Designing a nanobody against a C1q-like domain

How does a binder grip a surface that offers no aromatic ring and few charges? This site on a C1q-like domain-containing protein from the Bacillus cereus group combines strands rich in small, polar side chains with loops bearing aliphatic ones. A nanobody must bury enough of it to pay for displacing water, without stranding polar groups. All structures and binding effects here are predicted by a model, and none is an experimental finding.

Target sequence: MNFRAEKNVAQSFTSPADIQVSYGSIIFNNGGGYSPVTNTFTAPINGIYLFSASIGFNPTLGTISTLRITIRKNLVSVASQTGTITTGGTPQLEITTIIDLLAGQTIDIQFSAAENGTLTVGSSNFFSGALLP

Starting nanobody: QVQLVESGGGLVQAGGSLRLSCAASGISISIVDLAWYRQDPGKQRALVARITKGGSAYYDDSVKGRFTISRDNAKNTVHLQMNSLKPEDTAVYYCNAFDPTLFKHYWGQGTQVTVSS

Co-folded model of the target and the binder:
Amino acid sequence: MNFRAEKNVAQSFTSPADIQVSYGSIIFNNGGGYSPVTNTFTAPINGIYLFSASIGFNPTLGTISTLRITIRKNLVSVASQTGTITTGGTPQLEITTIIDLLAGQTIDIQFSAAENGTLTVGSSNFFSGALLP
Amino acid sequence: QVQLVESGGGLVQAGGSLRLSCAASGISISIVDLAWYRQDPGKQRALVARITKGGSAYYDDSVKGRFTISRDNAKNTVHLQMNSLKPEDTAVYYCNAFDPTLFKHYWGQGTQVTVSS
């Protein structure tokens, strides 16, 4: 059970908000747990899963913003990272965690930023996960 | 209770200058990012200028070279010097503080800037 999805559609962001991040390009989806329609991983079986996600952001004004990326389990935050991106230096914010899931429980990625802007696209913007042994 | 109070708005002829001021209370501005936003009728607020707690300033392209944001941590104030004003600069201007620890914005009540041709 493992997947990787990459961001293929830019998302507009207006502060303040929390939005779900879309990852529409399926690279692999072994076990079929990830849906690019809902942007959500649904655990096919009980287990301990590793998740990693990355996002990039282009502020409407200037080259700097504070971002927050959140992993949600059943739409409730279970991990967050806050960081500052600069388009000339630190363009991405990433998060990784290990989560215990029952079959049918969901994982998705939520985003917020201090500035208005656009979530960017490309292979550096991903959502991936794997069932651990 | 955090409060931000803007002043310095008004009517000015094109090519003129205004200096907006924002006094903060209930929070030390030394720990926040500060900004000025504008709002046109029926639209969302748009960022005009931002100054980080470290002093780095960022500007919308439409105001670069004409507007200057500054902070005075000792007086707990932020300013926007608006030079070479144009009729399209007409809007309500809002002072903003962003606390990156709480991930929270604070807003003033706004001050009207009107630039006549």

Numbering runs sequentially along each chain, with no antibody scheme. Target residues are labelled as such, and all others belong to the binder. Each step makes replacements in the parent sequence, the best design so far.

Step 1. The replacements are F98->L, F103->W and H105->W, all in CDR3. The starting design has no reliable placement, so the old residues have no assignable contacts. If the binder takes on these three, its predicted engagement is greatly enhanced, and the variant becomes the parent sequence. W103 lies against target T66, L67, R68, T82, S112 and A113, W105 against target P16 and A114, and L98 against target A114. Broad indole rings plausibly suit these mostly small side chains, though no replacement can be credited alone.

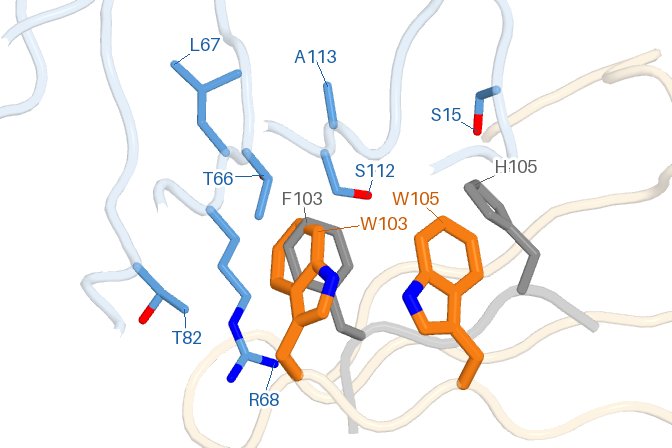
F103->W and H105->W near target S15, T66, R68 and S112, with old side chains gray, new ones orange and target residues blue. The close-ups each come from a single predicted structure, whose polar contacts are dashed; the text goes by what most predictions agree on, which may be fewer bonds.

Step 2. Next come L102->Y, W103->E and W105->I. L102 grazes target R68, W103 covers the strands, and W105 rests on target P16 and A114. Carrying these, the binder is probably far weaker than the parent sequence. The model cannot place it reliably, perhaps because both large rings are gone.

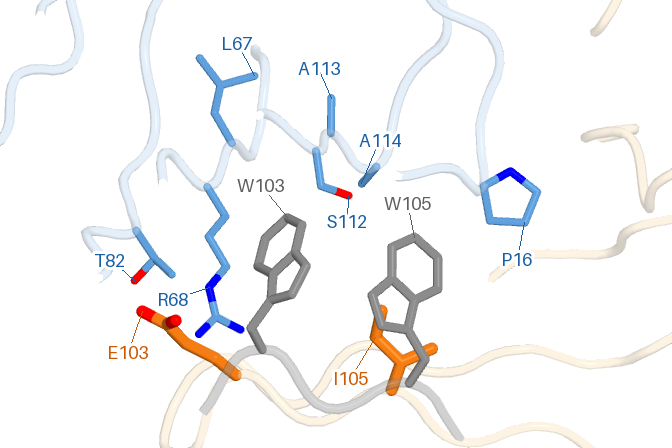
W103->E and W105->I, overlaid on the parent's pose, near target P16, R68, S112 and A114.

Step 3. This step combines I29->V and D33->S in CDR1 with Y58->L in CDR2. I29 has no persistent contact, D33 brushes target T66, and Y58 rests on target L61. From what the model says, the set likely enhances binding, and it is carried forward. V29 and S33 make no lasting contact, L58 lightly touches target L61, T63, I64 and E115, and framework Y37 now meets target S15. Leucine may fit the aliphatic loop better, or losing a carboxylate near the interface may help.

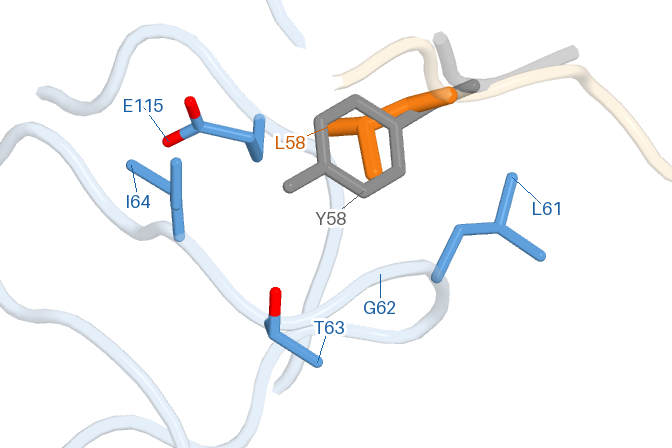
Y58->L beside target L61, T63, I64 and E115.

Step 4. Consider R50->L in CDR2, with L98->G and P100->I. R50 lies against target A114 and hydrogen-bonds to its backbone, L98 also contacts that alanine, and P100 skims target T66, T82 and T84. The predicted direction for binding is sharply downward. No dependable pose remains. Leucine cannot supply arginine's hydrogen bond, and adding glycine while removing proline may loosen CDR3.

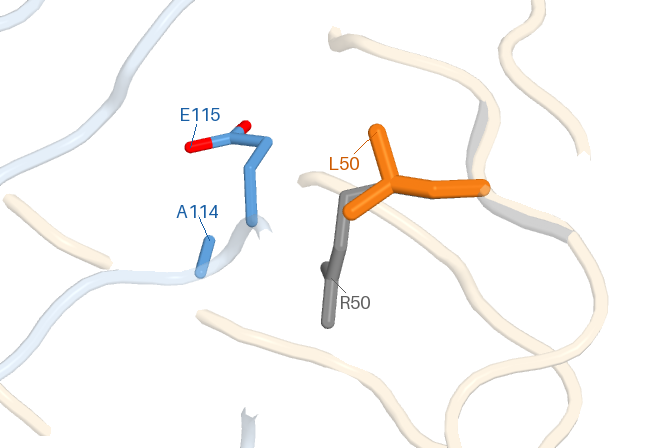
R50->L, overlaid on the parent's pose, near target A114 and E115.

Step 5. The replacements are T101->N, L102->Y and W105->F. T101 grazes target T82, L102 grazes target R68, and W105 spans target P16 and A114. As a result of these changes, computed affinity decreases greatly. A pose survives, with Y102 still brushing target R68 and W103 gaining a hydrogen bond to target S112. However, N101 has no stable contact, and F105 keeps target P16 but loses target A114. The smaller ring may be unable to bridge the two loops.

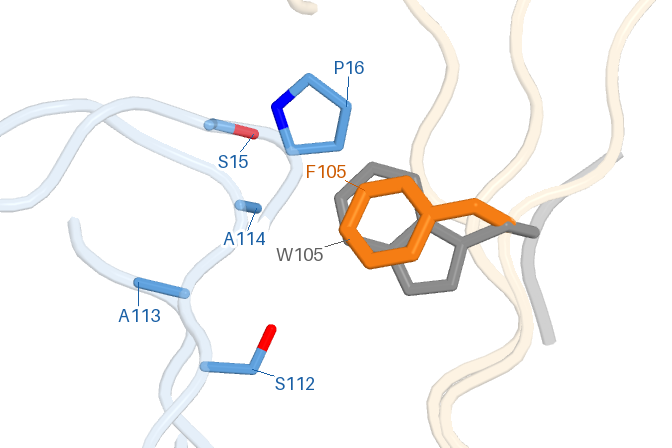
W105->F near target S15, P16, A113 and A114.

Step 6. Here R50->L joins Y59->F and W105->L. R50 and W105 both contact target A114, W105 also covers target P16, and CDR2's Y59 just reaches target L61. Predicted binding by the variant trails far behind that of the parent sequence. Its position is uncertain, plausibly because two contacts with the same alanine are disturbed together.

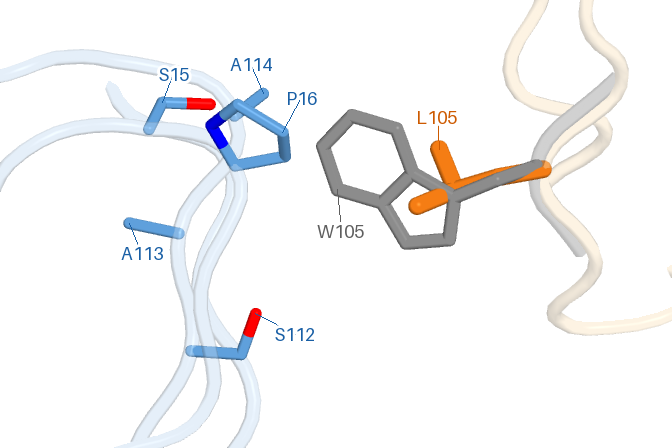
W105->L, overlaid on the parent's pose, near target P16 and A114.

Step 7. Now take R50->Y, T52->V and L98->K. R50 and L98 meet target A114, while T52 in CDR2 rests on target I64. If the binder takes on this set, its engagement will likely be severely impaired. No trustworthy pose emerges. Tyrosine may not reproduce arginine's bonding geometry, and lysine brings a charge to a nonpolar contact.

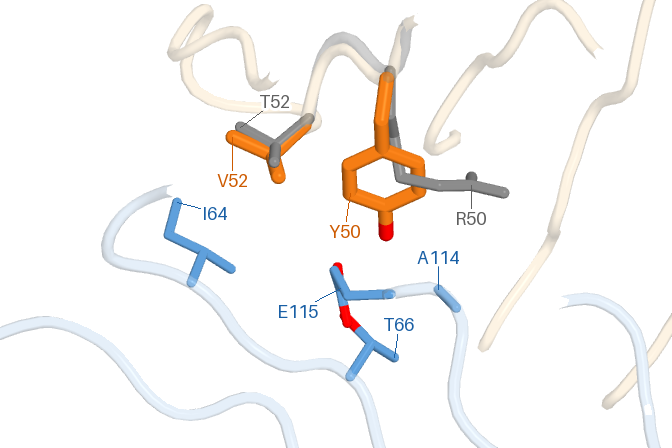
R50->Y and T52->V, overlaid on the parent's pose, near target I64, A114 and E115.

Step 8. R50->Y is paired with S56->Y and W103->I. R50 bonds to the backbone of target A114, S56 in CDR2 brushes target I64, and W103 covers the strands. Carrying these, the binder is probably much weaker than the parent sequence. It has no settled placement. Isoleucine is hydrophobic but lacks indole's flat face, although either tyrosine could also be responsible.

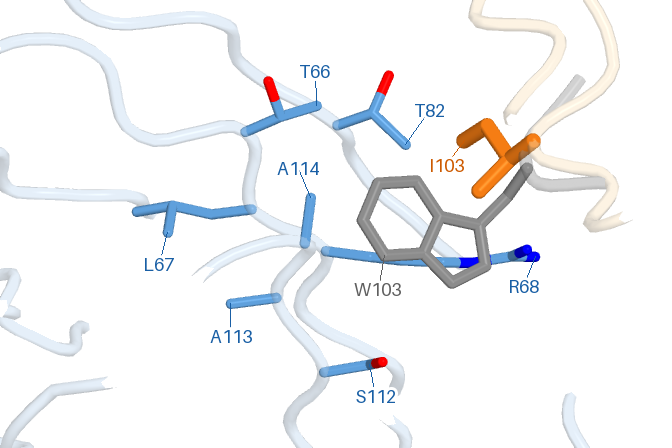
W103->I, overlaid on the parent's pose, near target T66, R68, T82 and S112.

Step 9. W103->D stands alone, replacing the ring that contacts target T66, L67, R68, T82, S112 and A113. From what the model says, it likely diminishes binding greatly. The pose is lost, and this time the cause lies at one position. Aspartate might seem a partner for target R68, but the patch appears to need broad coverage more than a complementary charge.

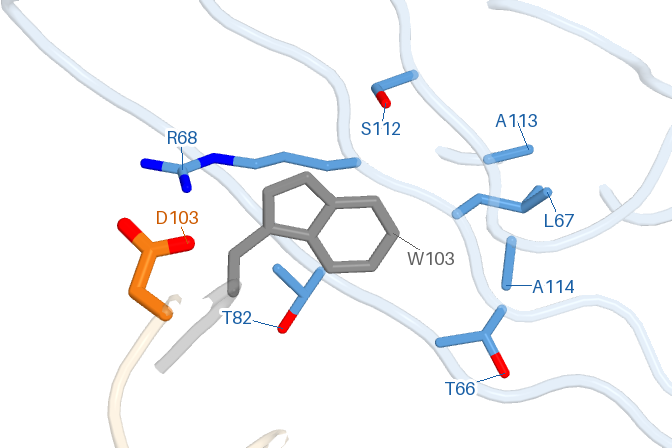
W103->D, overlaid on the parent's pose, near target T66, R68, T82 and S112.

Step 10. The replacements are S56->I, L58->E and W105->H. S56 and L58 lightly touch target I64, L58 also skims target L61, T63 and E115, and W105 lies on target P16 and A114. The expected direction for binding is steeply downward. The model finds no firm arrangement. Glutamate could be repelled by target E115, and histidine offers less surface than tryptophan.

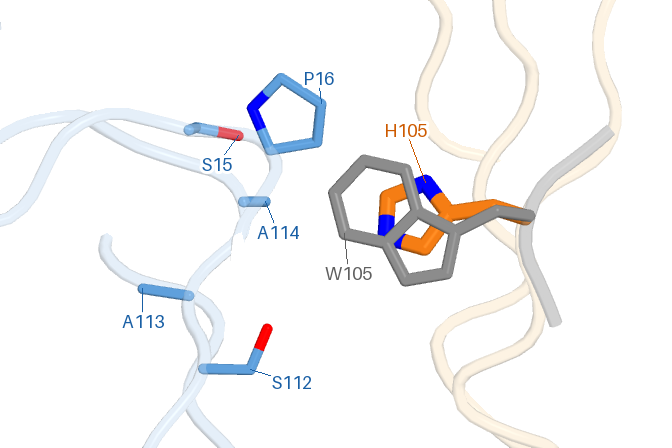
W105->H, overlaid on the parent's pose, near target S15, P16 and A114.

Step 11. This step makes R50->K, S56->G and L102->F. R50 bonds to the backbone of target A114, while S56 and L102 graze target I64 and R68, respectively. As a result, predicted affinity falls a long way. The variant cannot be placed with confidence. Lysine keeps the charge but lacks the planar guanidinium group, which may matter, though its two companions cloud the inference.

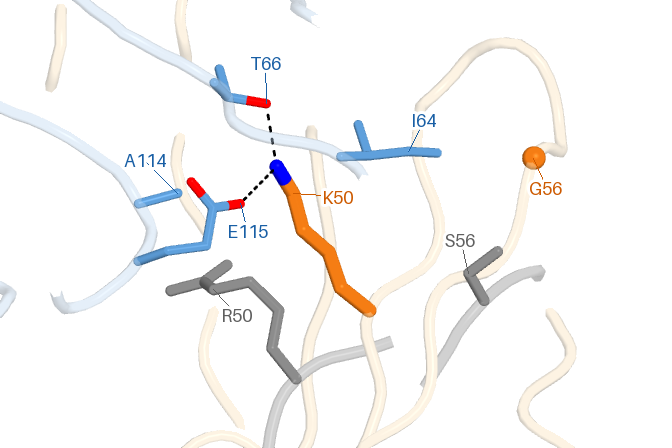
R50->K and S56->G near target I64, T66, A114 and E115.

Step 12. R50->N alone replaces the side chain that leans on target A114 and bonds to its backbone. Modelled binding by this variant falls far short of that of the parent sequence. There is no reliable pose. Asparagine can donate hydrogen bonds, but it is neutral and probably too short to reach.

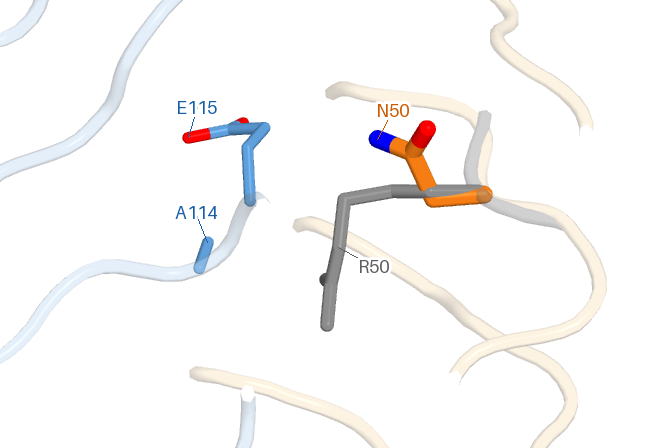
R50->N, overlaid on the parent's pose, near target A114 and E115.

Step 13. Three CDR2 replacements come together: R50->K, T52->I and L58->W. R50 contacts target A114, T52 contacts target I64, and L58 skims the loop around target L61. If the binder takes these on, its engagement will likely be badly impaired. Its placement is unresolved. Losing arginine may suffice, and two bulkier side chains could also crowd the loop.

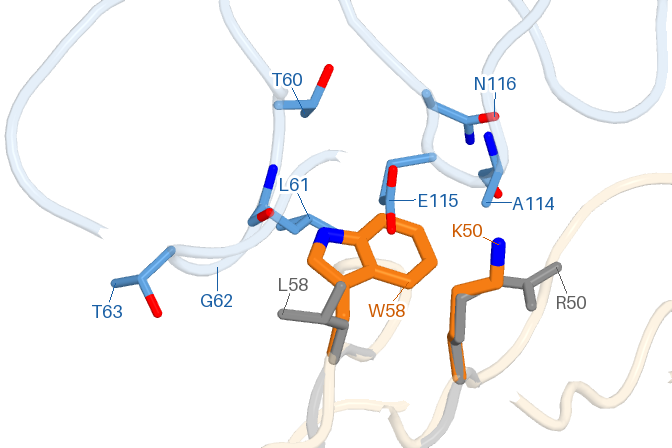
L58->W and R50->K, overlaid on the parent's pose, near target L61, T63, A114 and E115.

Step 14. Three leucines change through L58->Y, L98->F and L102->A. They skim the loop around target L61, rest on target A114 and brush target R68, respectively. Carrying these, the binder is probably far weaker than the parent sequence. No secure pose appears, although R50 and both tryptophans remain. Y58 allowed a pose in step 1, so suspicion leans toward bulk at 98 or truncation at 102.

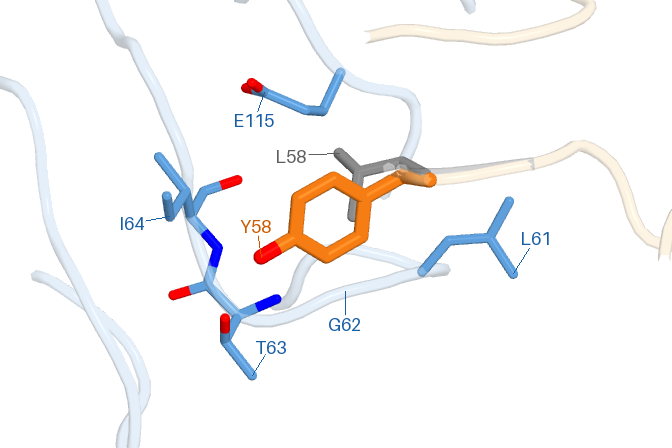
L58->Y, overlaid on the parent's pose, near target L61, I64 and E115.

Step 15. T52->R alone replaces the threonine resting on target I64. From what the model says, it likely has little effect on binding, and the parent sequence stays. R52 keeps that contact, hydrogen-bonds to the backbone of target I64 and forms a salt bridge with target E115. W103 also bonds to target S112. The cost of desolvating and ordering a flexible, charged side chain may cancel these gains.

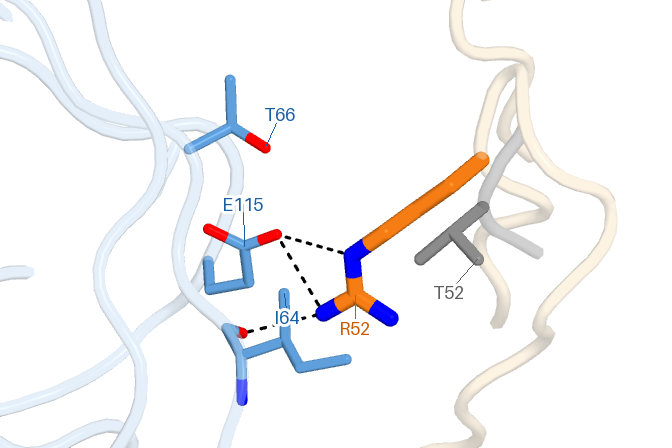
T52->R near target I64, T66 and E115.

Step 16. Y59->L alone replaces a tyrosine that only grazes target L61. The predicted direction for binding is upward, and the variant becomes the parent sequence. L59 touches target L61 just as lightly, while W103 gains a hydrogen bond to target S112. That bond also appears in steps 5 and 15 without a net benefit, so the contacts do not readily explain the gain.

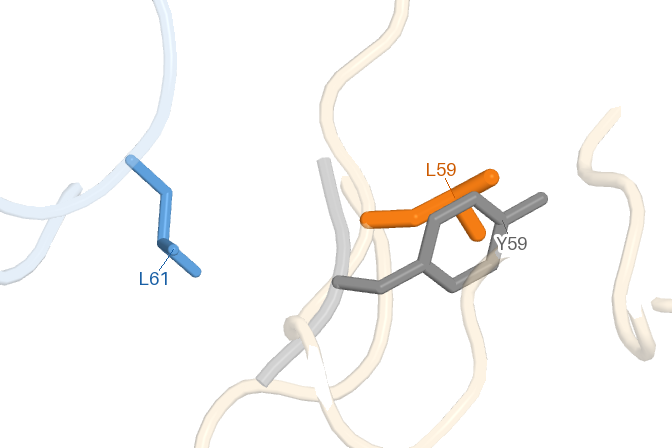
Y59->L beside target L61.

Step 17. R50->G removes the side chain that contacts target A114 and bonds to its backbone. As a result, computed affinity decreases sharply. The binder loses its defined position. Glycine has no side chain to clash, so the loss suggests that arginine itself provides needed support.

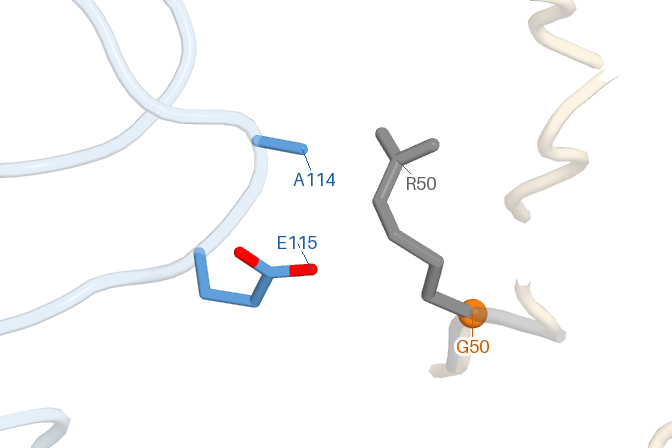
R50->G, overlaid on the parent's pose, near target A114 and E115.

Step 18. The replacements are P100->E, W103->R and W105->A. In the current parent, P100 makes a backbone hydrogen bond to target T82, W103 covers the strands and bonds to target S112, and W105 spans target P16 and A114. Predicted binding by the variant lags far behind that of the parent sequence. No credible pose remains. Both rings are gone, and the new arginine may be repelled by target R68.

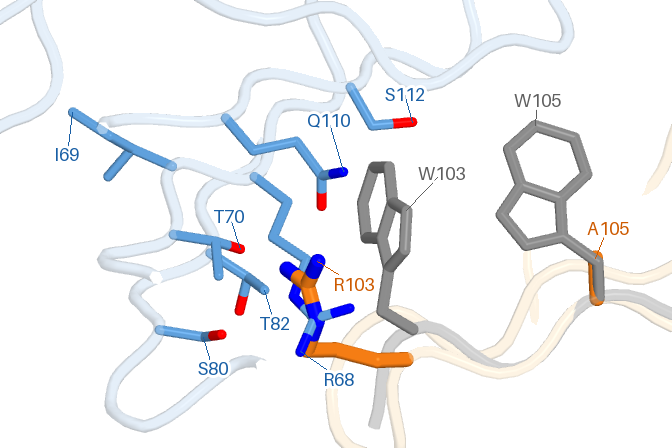
W103->R and W105->A, overlaid on the parent's pose, near target R68, T82, Q110 and S112.

The best design comes from step 16 and carries I29->V, D33->S, Y58->L, Y59->L, F98->L, F103->W and H105->W. It is predicted to bind far better than the start, with a confidently modelled interface.

Final nanobody: QVQLVESGGGLVQAGGSLRLSCAASGISVSIVSLAWYRQDPGKQRALVARITKGGSALLDDSVKGRFTISRDNAKNTVHLQMNSLKPEDTAVYYCNALDPTLWKWYWGQGTQVTVSS

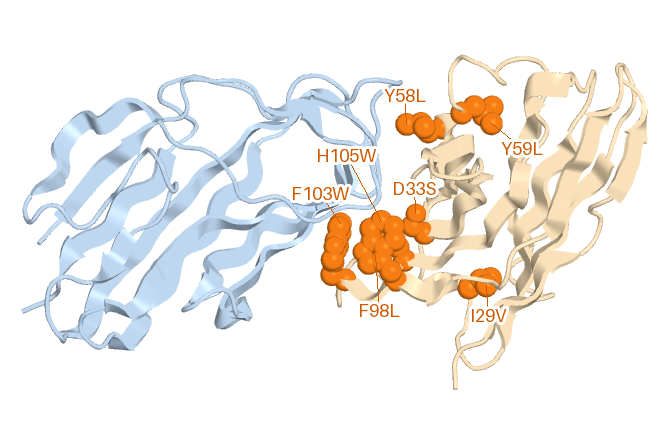
The whole final complex, with the target pale blue, the binder pale orange and side chains that differ from the start as orange spheres.

What does this target want? The predictions favor tryptophan at binder position 103, spread across the strands and bonded to target S112, and arginine at 50, reaching the backbone of target A114. Single replacements support both choices. They also favor W105 across target P16 and A114, and L98 against that alanine, although these positions change only in combination.

Around this core, the modelled interface uses compact side chains, with T52 and S56 on target I64 and L58 on target L61, I64 and E115. Leucine is preferred to tyrosine at 59. P100 bonds through its backbone to target T82. The framework contributes too: Y37 bonds to target S15 and the backbone of target A114, and both Y37 and W107 lie against target P16.

The predictions argue against shrinking either CDR3 tryptophan, putting a charge at 103, or replacing R50, even with lysine. An added salt bridge, as at 52, need not improve predicted binding.